The target is a TetR family transcriptional regulator.

Target sequence: MADSDRAAGTSVSLTLQDRPRPERADAARNRRILLDAAARILRDDGVAALSMETVAAAAGVGIGTVYRRFGDRSGLAYALLDQHERTFQAGFMFGAPPLGPGAPAADRLHAFLHRCVDLLSEQAEILAMAESSSQHYQTGAYGVRRRHISMLLDEINPELDATYLADALLATLSGRLFLHQNTDDGMSADRIKSGLDQLLRGITG

Starting minibinder: EGNYEKLSKKQLKNKRDSLEKMIKKYEEMGDDMDDIDRKLYETYKRNRKIVLELIEKKDLSGDDDDDD

A model of the two together, with the target as the first chain:
């Protein structure tokens, strides 16, 4: 596993698939160059323009290098999301309450779901691209979010089917659904949060 | 970073208690933990250690959150 988690100290370094080996400094620099190129394409030309080919061309490398680094388009999406996911994980595992420890579980779950909507508002297209992977539900990011929600639900009410309800809540937070709700239907992020508040009240009483 | 060094002793104790609840849930899972669970468990234990050390620093310096 890469040694990049020393700076956080408070986050879990969970990335897509096992990548156990330490990165050499030149490999880390090359990864950053590729991700910077990908981020620029995404910002300037949109997610439809983002491909292994366009990243290779923008970074001035062979396409094989990009495939070796990211695997496929979904892997590229997860790599673009990684820093935001690390920041989010640090927040709910160690940060200030109510998102982090030091508040009742219901308040923590509420804050968690609202922050997911905030992240969707920023990143829905990339999340939708990442979700297209056949291995989406096996990713470390999905697993960590699922476990966090289920642990909070279990603390709130041990009678709940916490694992099913964690999956159900995460299904309402997909990038693809957000794009439909927000972009196509004009449903604001605040309205989506209010809907989640209604669901949460129904689940936790 | 130094953000957590500015928390009051009461805020740190609230964090400790919240972290202890999570750690206990993982310990009750025991061998049922998968790889993700084990990483989360280790992260929570590291965070508890940090919080306990900060509480100890407040005790040694005489800082006290008088509001219980």
């Amino acid at each position: 596993m890469a040694d990049s988690d020393r700076a956080a100290g408070t986050s879990v370094s969970l990335t897509l698939q096992d990548r156990p080996r330490p990165e050499r400094a030149d490999a880390a620099r090359n990864r950053r160059i590729l991700l910077d190129a990908a981020a620029r394409i995404l910002r300037d030309d949109g997610v439809a323009a983002l491909s292994m080919e366009t990243v290779a061309a923008a970074a001035g490398v062979g396409i094989g290098t990009v495939y070796r680094r990211f695997g496929d388009r979904s892997g590229l999406a997860y790599a673009l999301l990684d820093q935001h996911e690390r920041t989010f994980q640090a927040g709910f595992m160690f940060g200030a309450p109510p998102l982090g420890p030091g508040a009742p579980a219901a308040d923590r779950l509420h804050a968690f779901l609202h922050r997911c909507v905030d992240l969707l508002s920023e990143q829905a297209e990339i999340l939708a691209m990442a979700e297209s992977s056949s291995q989406h539900y096996q990713t470390g990011a999905y697993g960590v979010r699922r476990r966090h929600i289920s642990m909070l639900l279990d603390e709130i009410n041990p009678e709940l089917d916490a694992t099913y309800l964690a999956d159900a809540l995460l299904a309402t937070l997909s990038g693809r659904l957000f794009l439909h709700q927000n972009t196509d239907d004009g449903m604001s992020a605040d309205r989506i949060k209010s809907g989640l508040d209604q669901l949460l009240r129904g689940i936790t009483g | 970073e130094g953000n957590y060094e500015k928390l009051s002793k009461k805020q740190l104790k609230n964090k400790r208690d919240s972290l202890e609840k999570m750690i206990k849930k993982y310990e009750e899972m025991g061998d049922d933990m998968d790889d993700i669970d084990r990483k989360l468990y280790e992260t929570y234990k590291r965070n508890r250690k940090i919080v306990l050390e900060l509480i100890e620093k407040k005790d040694l310096s005489g800082d006290d959150d008088d509001d219980d």

All structures and binding effects described here are computed predictions, and none is a measurement.

Carrying L40V+N47D, the binder is probably much weaker than the starting design, which remains the parent sequence. In the binder's second helix, Leu40 rests against target Met93, Val144 and Arg147, and Asn47 against target Phe94. The variant has no reliable bound structure. Valine may be too short to reach its partners, and aspartate may be unwelcome beside an aromatic ring.

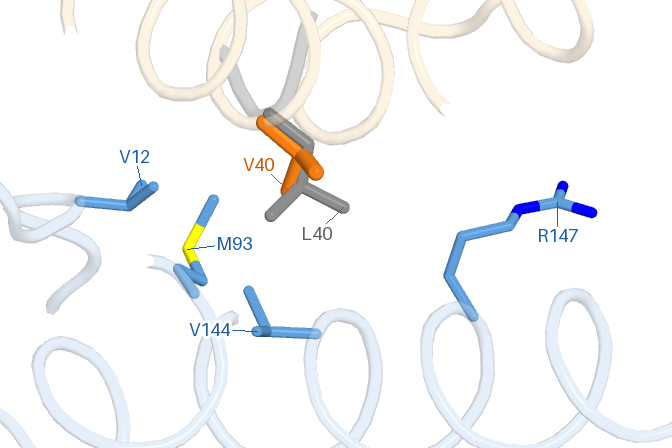
L40V overlaid on the parent's pose near target Met93, Val144 and Arg147, with the old side chain gray, the new one orange and target residues blue. Throughout, dashed lines are the polar contacts of just the one model drawn; the text counts only contacts that most of the models share.

If L40R+Y44L is introduced, the predicted verdict is severe impairment, and the parent sequence stays. Again the binder cannot be placed with confidence. Arginine at position 40 would bring a positive charge into a largely nonpolar patch beside target Arg147, while leucine removes the ring that binder Tyr44 lays on target Met93. Either could be responsible.

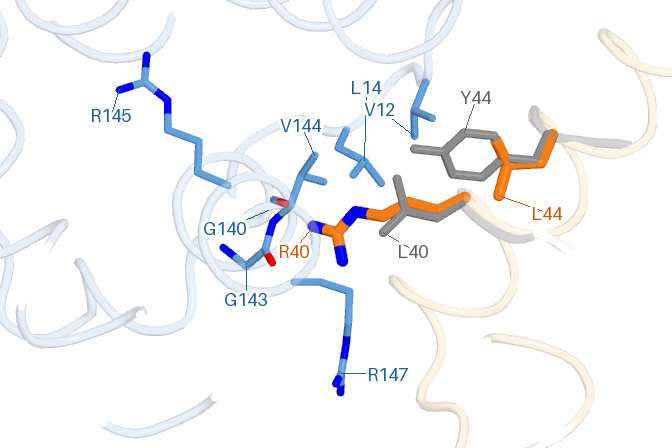
L40R+Y44L overlaid on the parent's pose near target Val12, Leu14, Val144 and Arg147.

Once E1M+Y26F is introduced, the modelled interaction strengthens, and this variant becomes the parent sequence. Binder position 1, in the terminal loop, makes no lasting contact before or after. In the first helix, Phe26 lies against target Arg147 and Met151, just as Tyr26 did. The hydroxyl therefore seems dispensable, but the unchanged contacts do not explain the gain or show which edit supplies it.

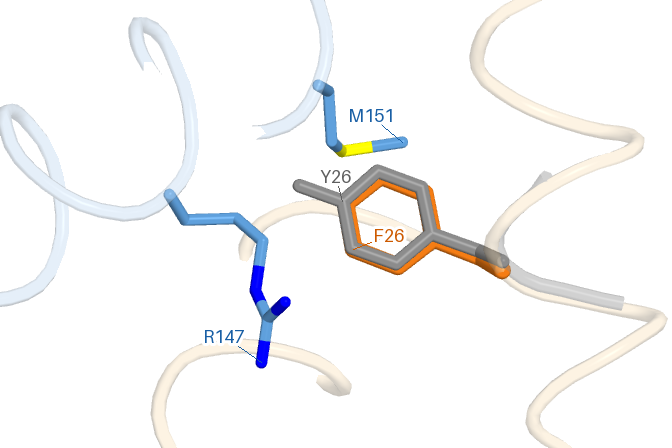
Y26F with target Arg147 and Met151.

Carrying F26D, the binder is probably far weaker than the parent sequence, so Phe26 stays. No dependable complex emerges, and this time a single edit is responsible. Aspartate might seem a natural partner for target Arg147, but it cannot cover the arginine's long side chain and target Met151 as a ring does. The inference is that packing matters more here than opposite charge.

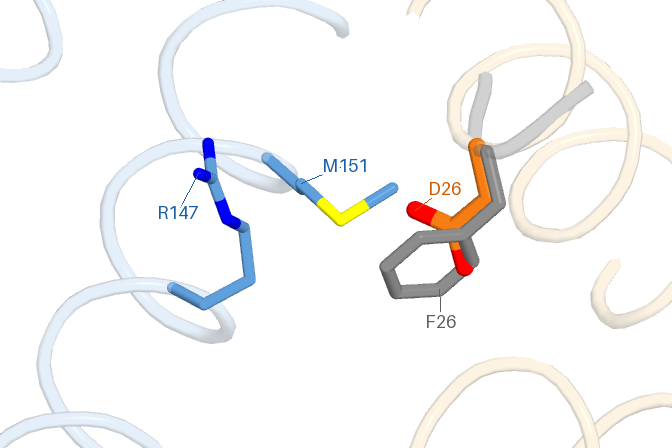
F26D overlaid on the parent's pose beside target Arg147 and Met151.

If T43I+I50Y is introduced, the expected verdict is improvement, and both edits join the parent sequence. In the binder's second helix, Thr43 touches target Met93, whereas Ile43 meets target Leu16 and Phe94. Exchanging a hydroxyl for more hydrocarbon plausibly suits these nonpolar neighbours. Neither the parent's Ile50 nor the new Tyr50 holds a steady contact, so position 43 is the likelier source, although this step cannot separate them.

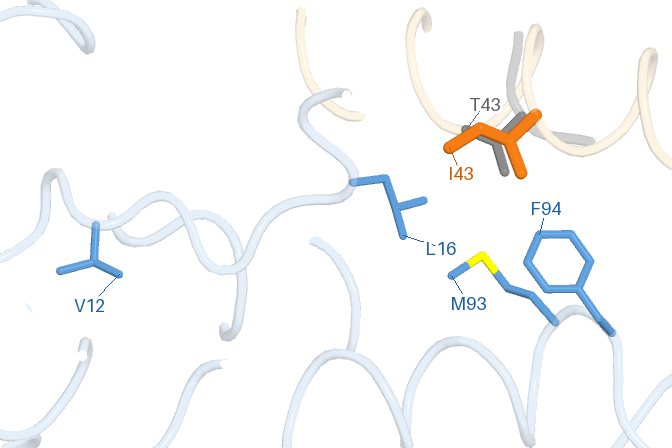
T43I among target Val12, Leu16, Met93 and Phe94.

Once S18W+M29A is introduced, the predicted interaction weakens sharply, and the edits are dropped. Binder Ser18, in the first helix, sits against target Pro101 and hydrogen bonds to the backbone of target Gly102, while binder Met29 leans on target Arg147. The variant gives no trustworthy pose. Tryptophan may be too bulky so close to the target's loop, and alanine gives up most of methionine's reach.

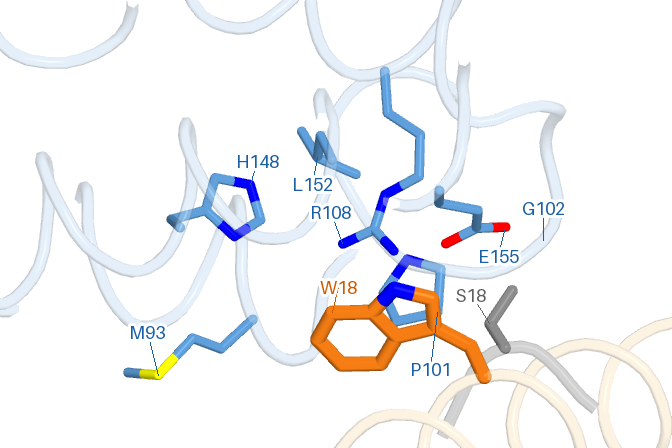
S18W near target Pro101, Gly102 and Arg108.

Carrying K15W+D37E, the binder probably holds the target much less well, so the parent sequence is kept. Lys15, in the binder's first helix, hydrogen bonds to the backbone of target Phe94, Gly95 and Pro101. Asp37, in its second helix, forms a salt bridge with target Arg147. The variant's placement is uncertain, but tryptophan could hardly copy the bonding of lysine's amino group. Glutamate keeps the charge at position 37, though its extra length could misalign the bridge.

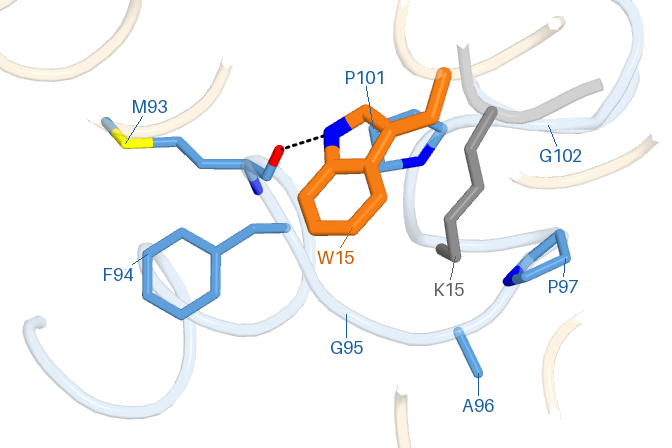
K15W beside target Phe94, Gly95 and Pro101.

If L19M+I36Y is introduced, the computed verdict is heavy impairment, and neither edit is retained. In the parent sequence, binder Leu19 contacts target Pro101, and binder Ile36 fits against Gly143 and Val144 on a target helix. No convincing complex is found. A glycine lets a neighbouring helix approach closely, which may leave too little room for tyrosine. The more flexible methionine could also fit the proline less snugly.

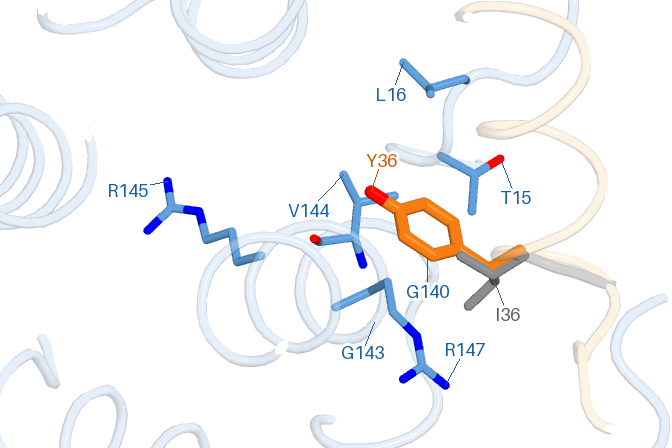
I36Y overlaid on the parent's pose near target Gly140, Gly143 and Val144.

Once I36Y+Y44L is introduced, the modelled interaction falls off steeply, and the parent sequence is unchanged. With no reliable pose, the new contacts are unknown. The edits may crowd target Gly143 and Val144 while reducing the cover on target Met93. Each has now fared badly with different partners, which casts suspicion on both without isolating either.

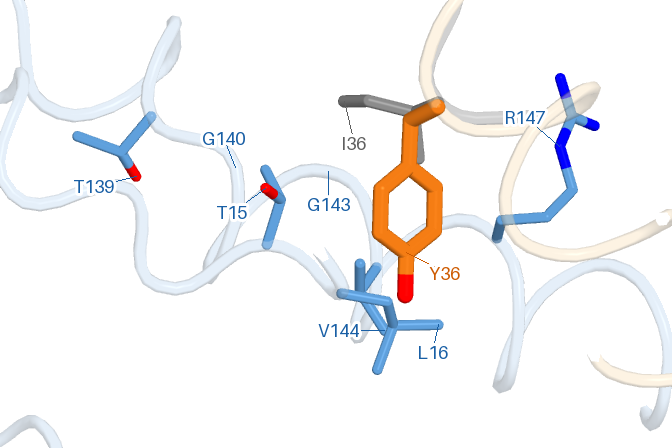
I36Y overlaid on the parent's pose with target Thr139, Gly143, Val144 and Arg147.

Carrying G2R+K25E, the binder is probably a great deal weaker than the parent sequence, and the variant is set aside. Binder Gly2, in the terminal loop, has no regular partner. Binder Lys25, in the first helix, lies on target Met151 and forms a salt bridge with target Asp154. The variant does not settle into a credible pose. Repulsion is a reasonable guess, since glutamate would face the target's acidic Asp154 and Glu155.

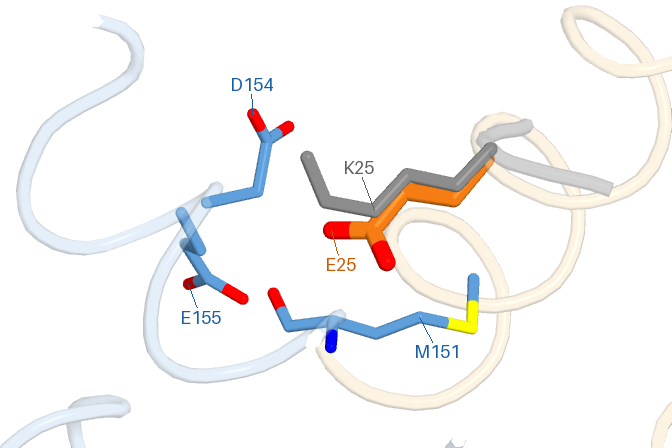
K25E overlaid on the parent's pose beside target Met151, Asp154 and Glu155.

If S18T+F26H is introduced, the predicted verdict is again a large impairment, so the parent sequence stands. The bound arrangement is unresolved. Threonine keeps the hydroxyl of binder Ser18 but adds a methyl group near target Pro101 and Gly102. Histidine keeps a ring at binder position 26, but a smaller, more polar one that may suit target Arg147 and Met151 poorly.

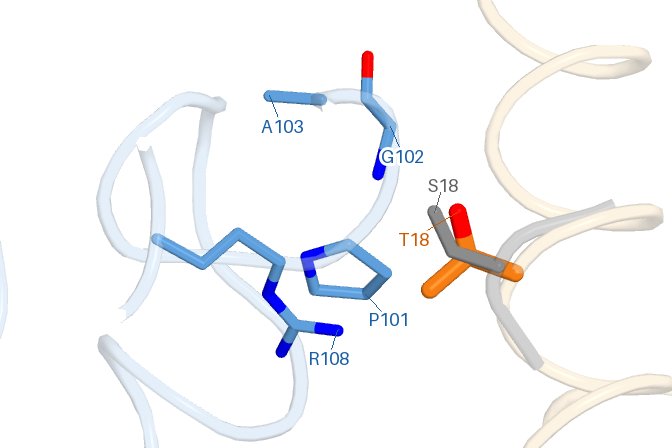
S18T overlaid on the parent's pose near target Pro101, Gly102, Ala103 and Arg108.

Once S18T+L19E is introduced, the computed interaction weakens greatly, and the edits are discarded. Here the new contacts can be read. Binder Thr18 still touches target Pro101 but lacks serine's hydrogen bond to the Gly102 backbone. Binder Glu19 loses leucine's contact with Pro101 and only grazes target Phe94, and binder Asn14 comes away from target Gly102. The first helix appears to loosen its hold on this loop, perhaps through the added branch, the added charge or both.

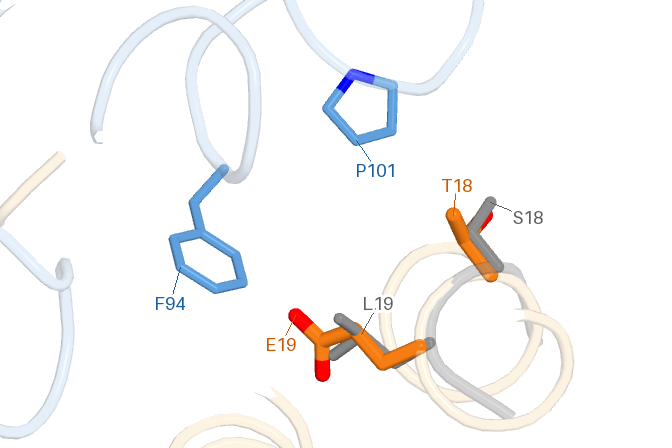
S18T+L19E with target Phe94 and Pro101, the old binder overlaid on the new pose.

Carrying G2S+Y44F, the binder is probably far weaker, and the parent sequence is retained. No well-defined complex is obtained, which the old contacts do not explain. Binder Gly2 has no stable partner, and phenylalanine should still be able to rest on target Met93 as binder Tyr44 does. The tyrosine hydroxyl or the glycine's flexibility may matter in some unseen way.

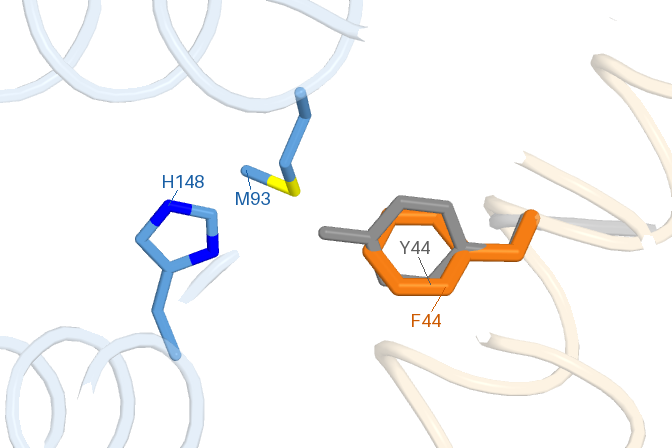
Y44F overlaid on the parent's pose beside target Met93 and His148.

If K15E+I36K is introduced, the expected verdict is substantial impairment, and the variant is not taken forward. Its position on the target is unclear. Unlike binder Lys15, glutamate cannot donate hydrogen bonds to the backbone carbonyls of target Phe94, Gly95 and Pro101. Lysine in place of binder Ile36 would meanwhile put a charge against the nonpolar surface of target Gly143 and Val144.

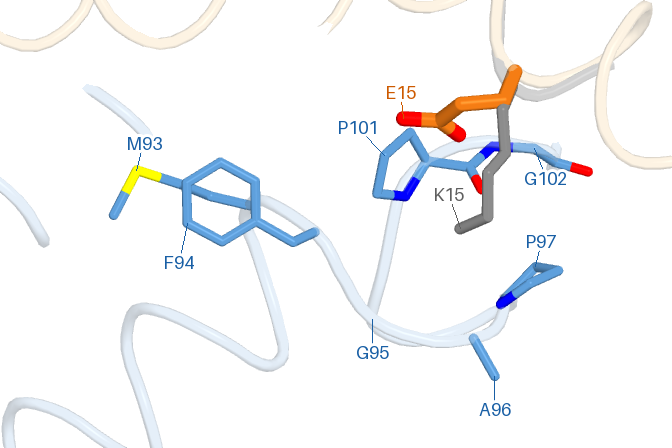
K15E overlaid on the parent's pose near target Phe94, Gly95 and Pro101.

Once K25Y is introduced, the predicted interaction strengthens, and the edit is kept. Binder Tyr25 gives up lysine's salt bridge with target Asp154, but lies across target Arg147, Met151 and Asp154 and hydrogen bonds to Arg147. Binder Met22 also gains contact with target Pro101. Broader packing and the new hydrogen bond apparently outweigh the lost bridge. Position 25 thus needs no positive charge, although the earlier K25E variant suggests avoiding a negative one.

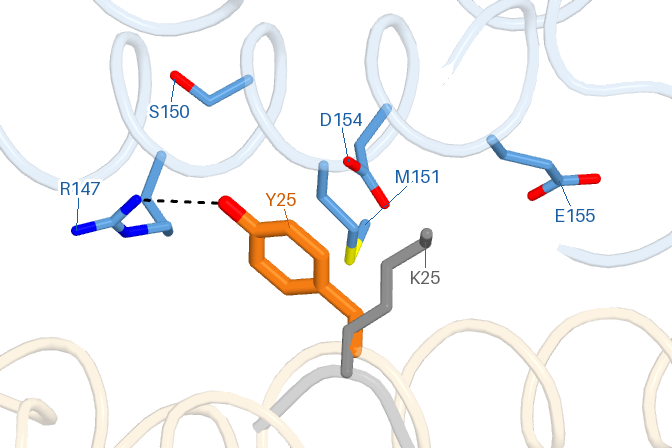
K25Y with target Arg147, Met151 and Asp154.

The best design overall carries E1M+K25Y+Y26F+T43I+I50Y. It is predicted to bind much better than the starting design, with a confidently modelled interface.

Final sequence: MGNYEKLSKKQLKNKRDSLEKMIKYFEEMGDDMDDIDRKLYEIYKRNRKYVLELIEKKDLSGDDDDDD

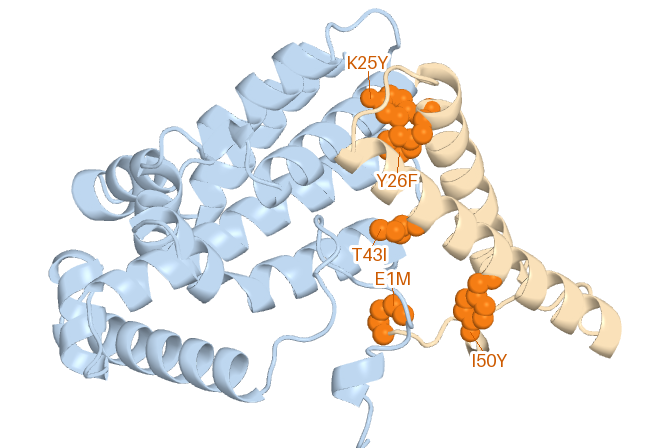
The final complex, with the target pale blue, the binder pale orange and the side chains that differ from the start as orange spheres.

The predictions favor aromatic packing around target Arg147 and Met151, supplied by binder Tyr25 and Phe26. Binder Met22 and Met29 add nonpolar contact there, and binder Asp37 and Lys21 form salt bridges with target Arg147 and Glu155. Along the binder's second helix, they favor aliphatic side chains: Ile36 on target Gly143 and Val144, Leu40 on target Met93 and Arg147, and Ile43, which in the final model meets target Val12 and Phe94. Binder Tyr44 and Asn47 complete the cover of target Met93 and Phe94.

Along the target's stretch from Phe94 to Gly102, the predictions favor backbone hydrogen bonds from binder Tyr4, Lys15 and the small Ser18, with Leu19 providing a nonpolar surface for target Pro101. They disfavor acidic residues at binder positions 15, 19, 25 and 26, anything larger than serine at 18, bulk or charge at 36, and replacement of Leu40 or Tyr44. Only the warning about position 26 rests on an isolated edit, so the others, drawn from paired edits, are less certain.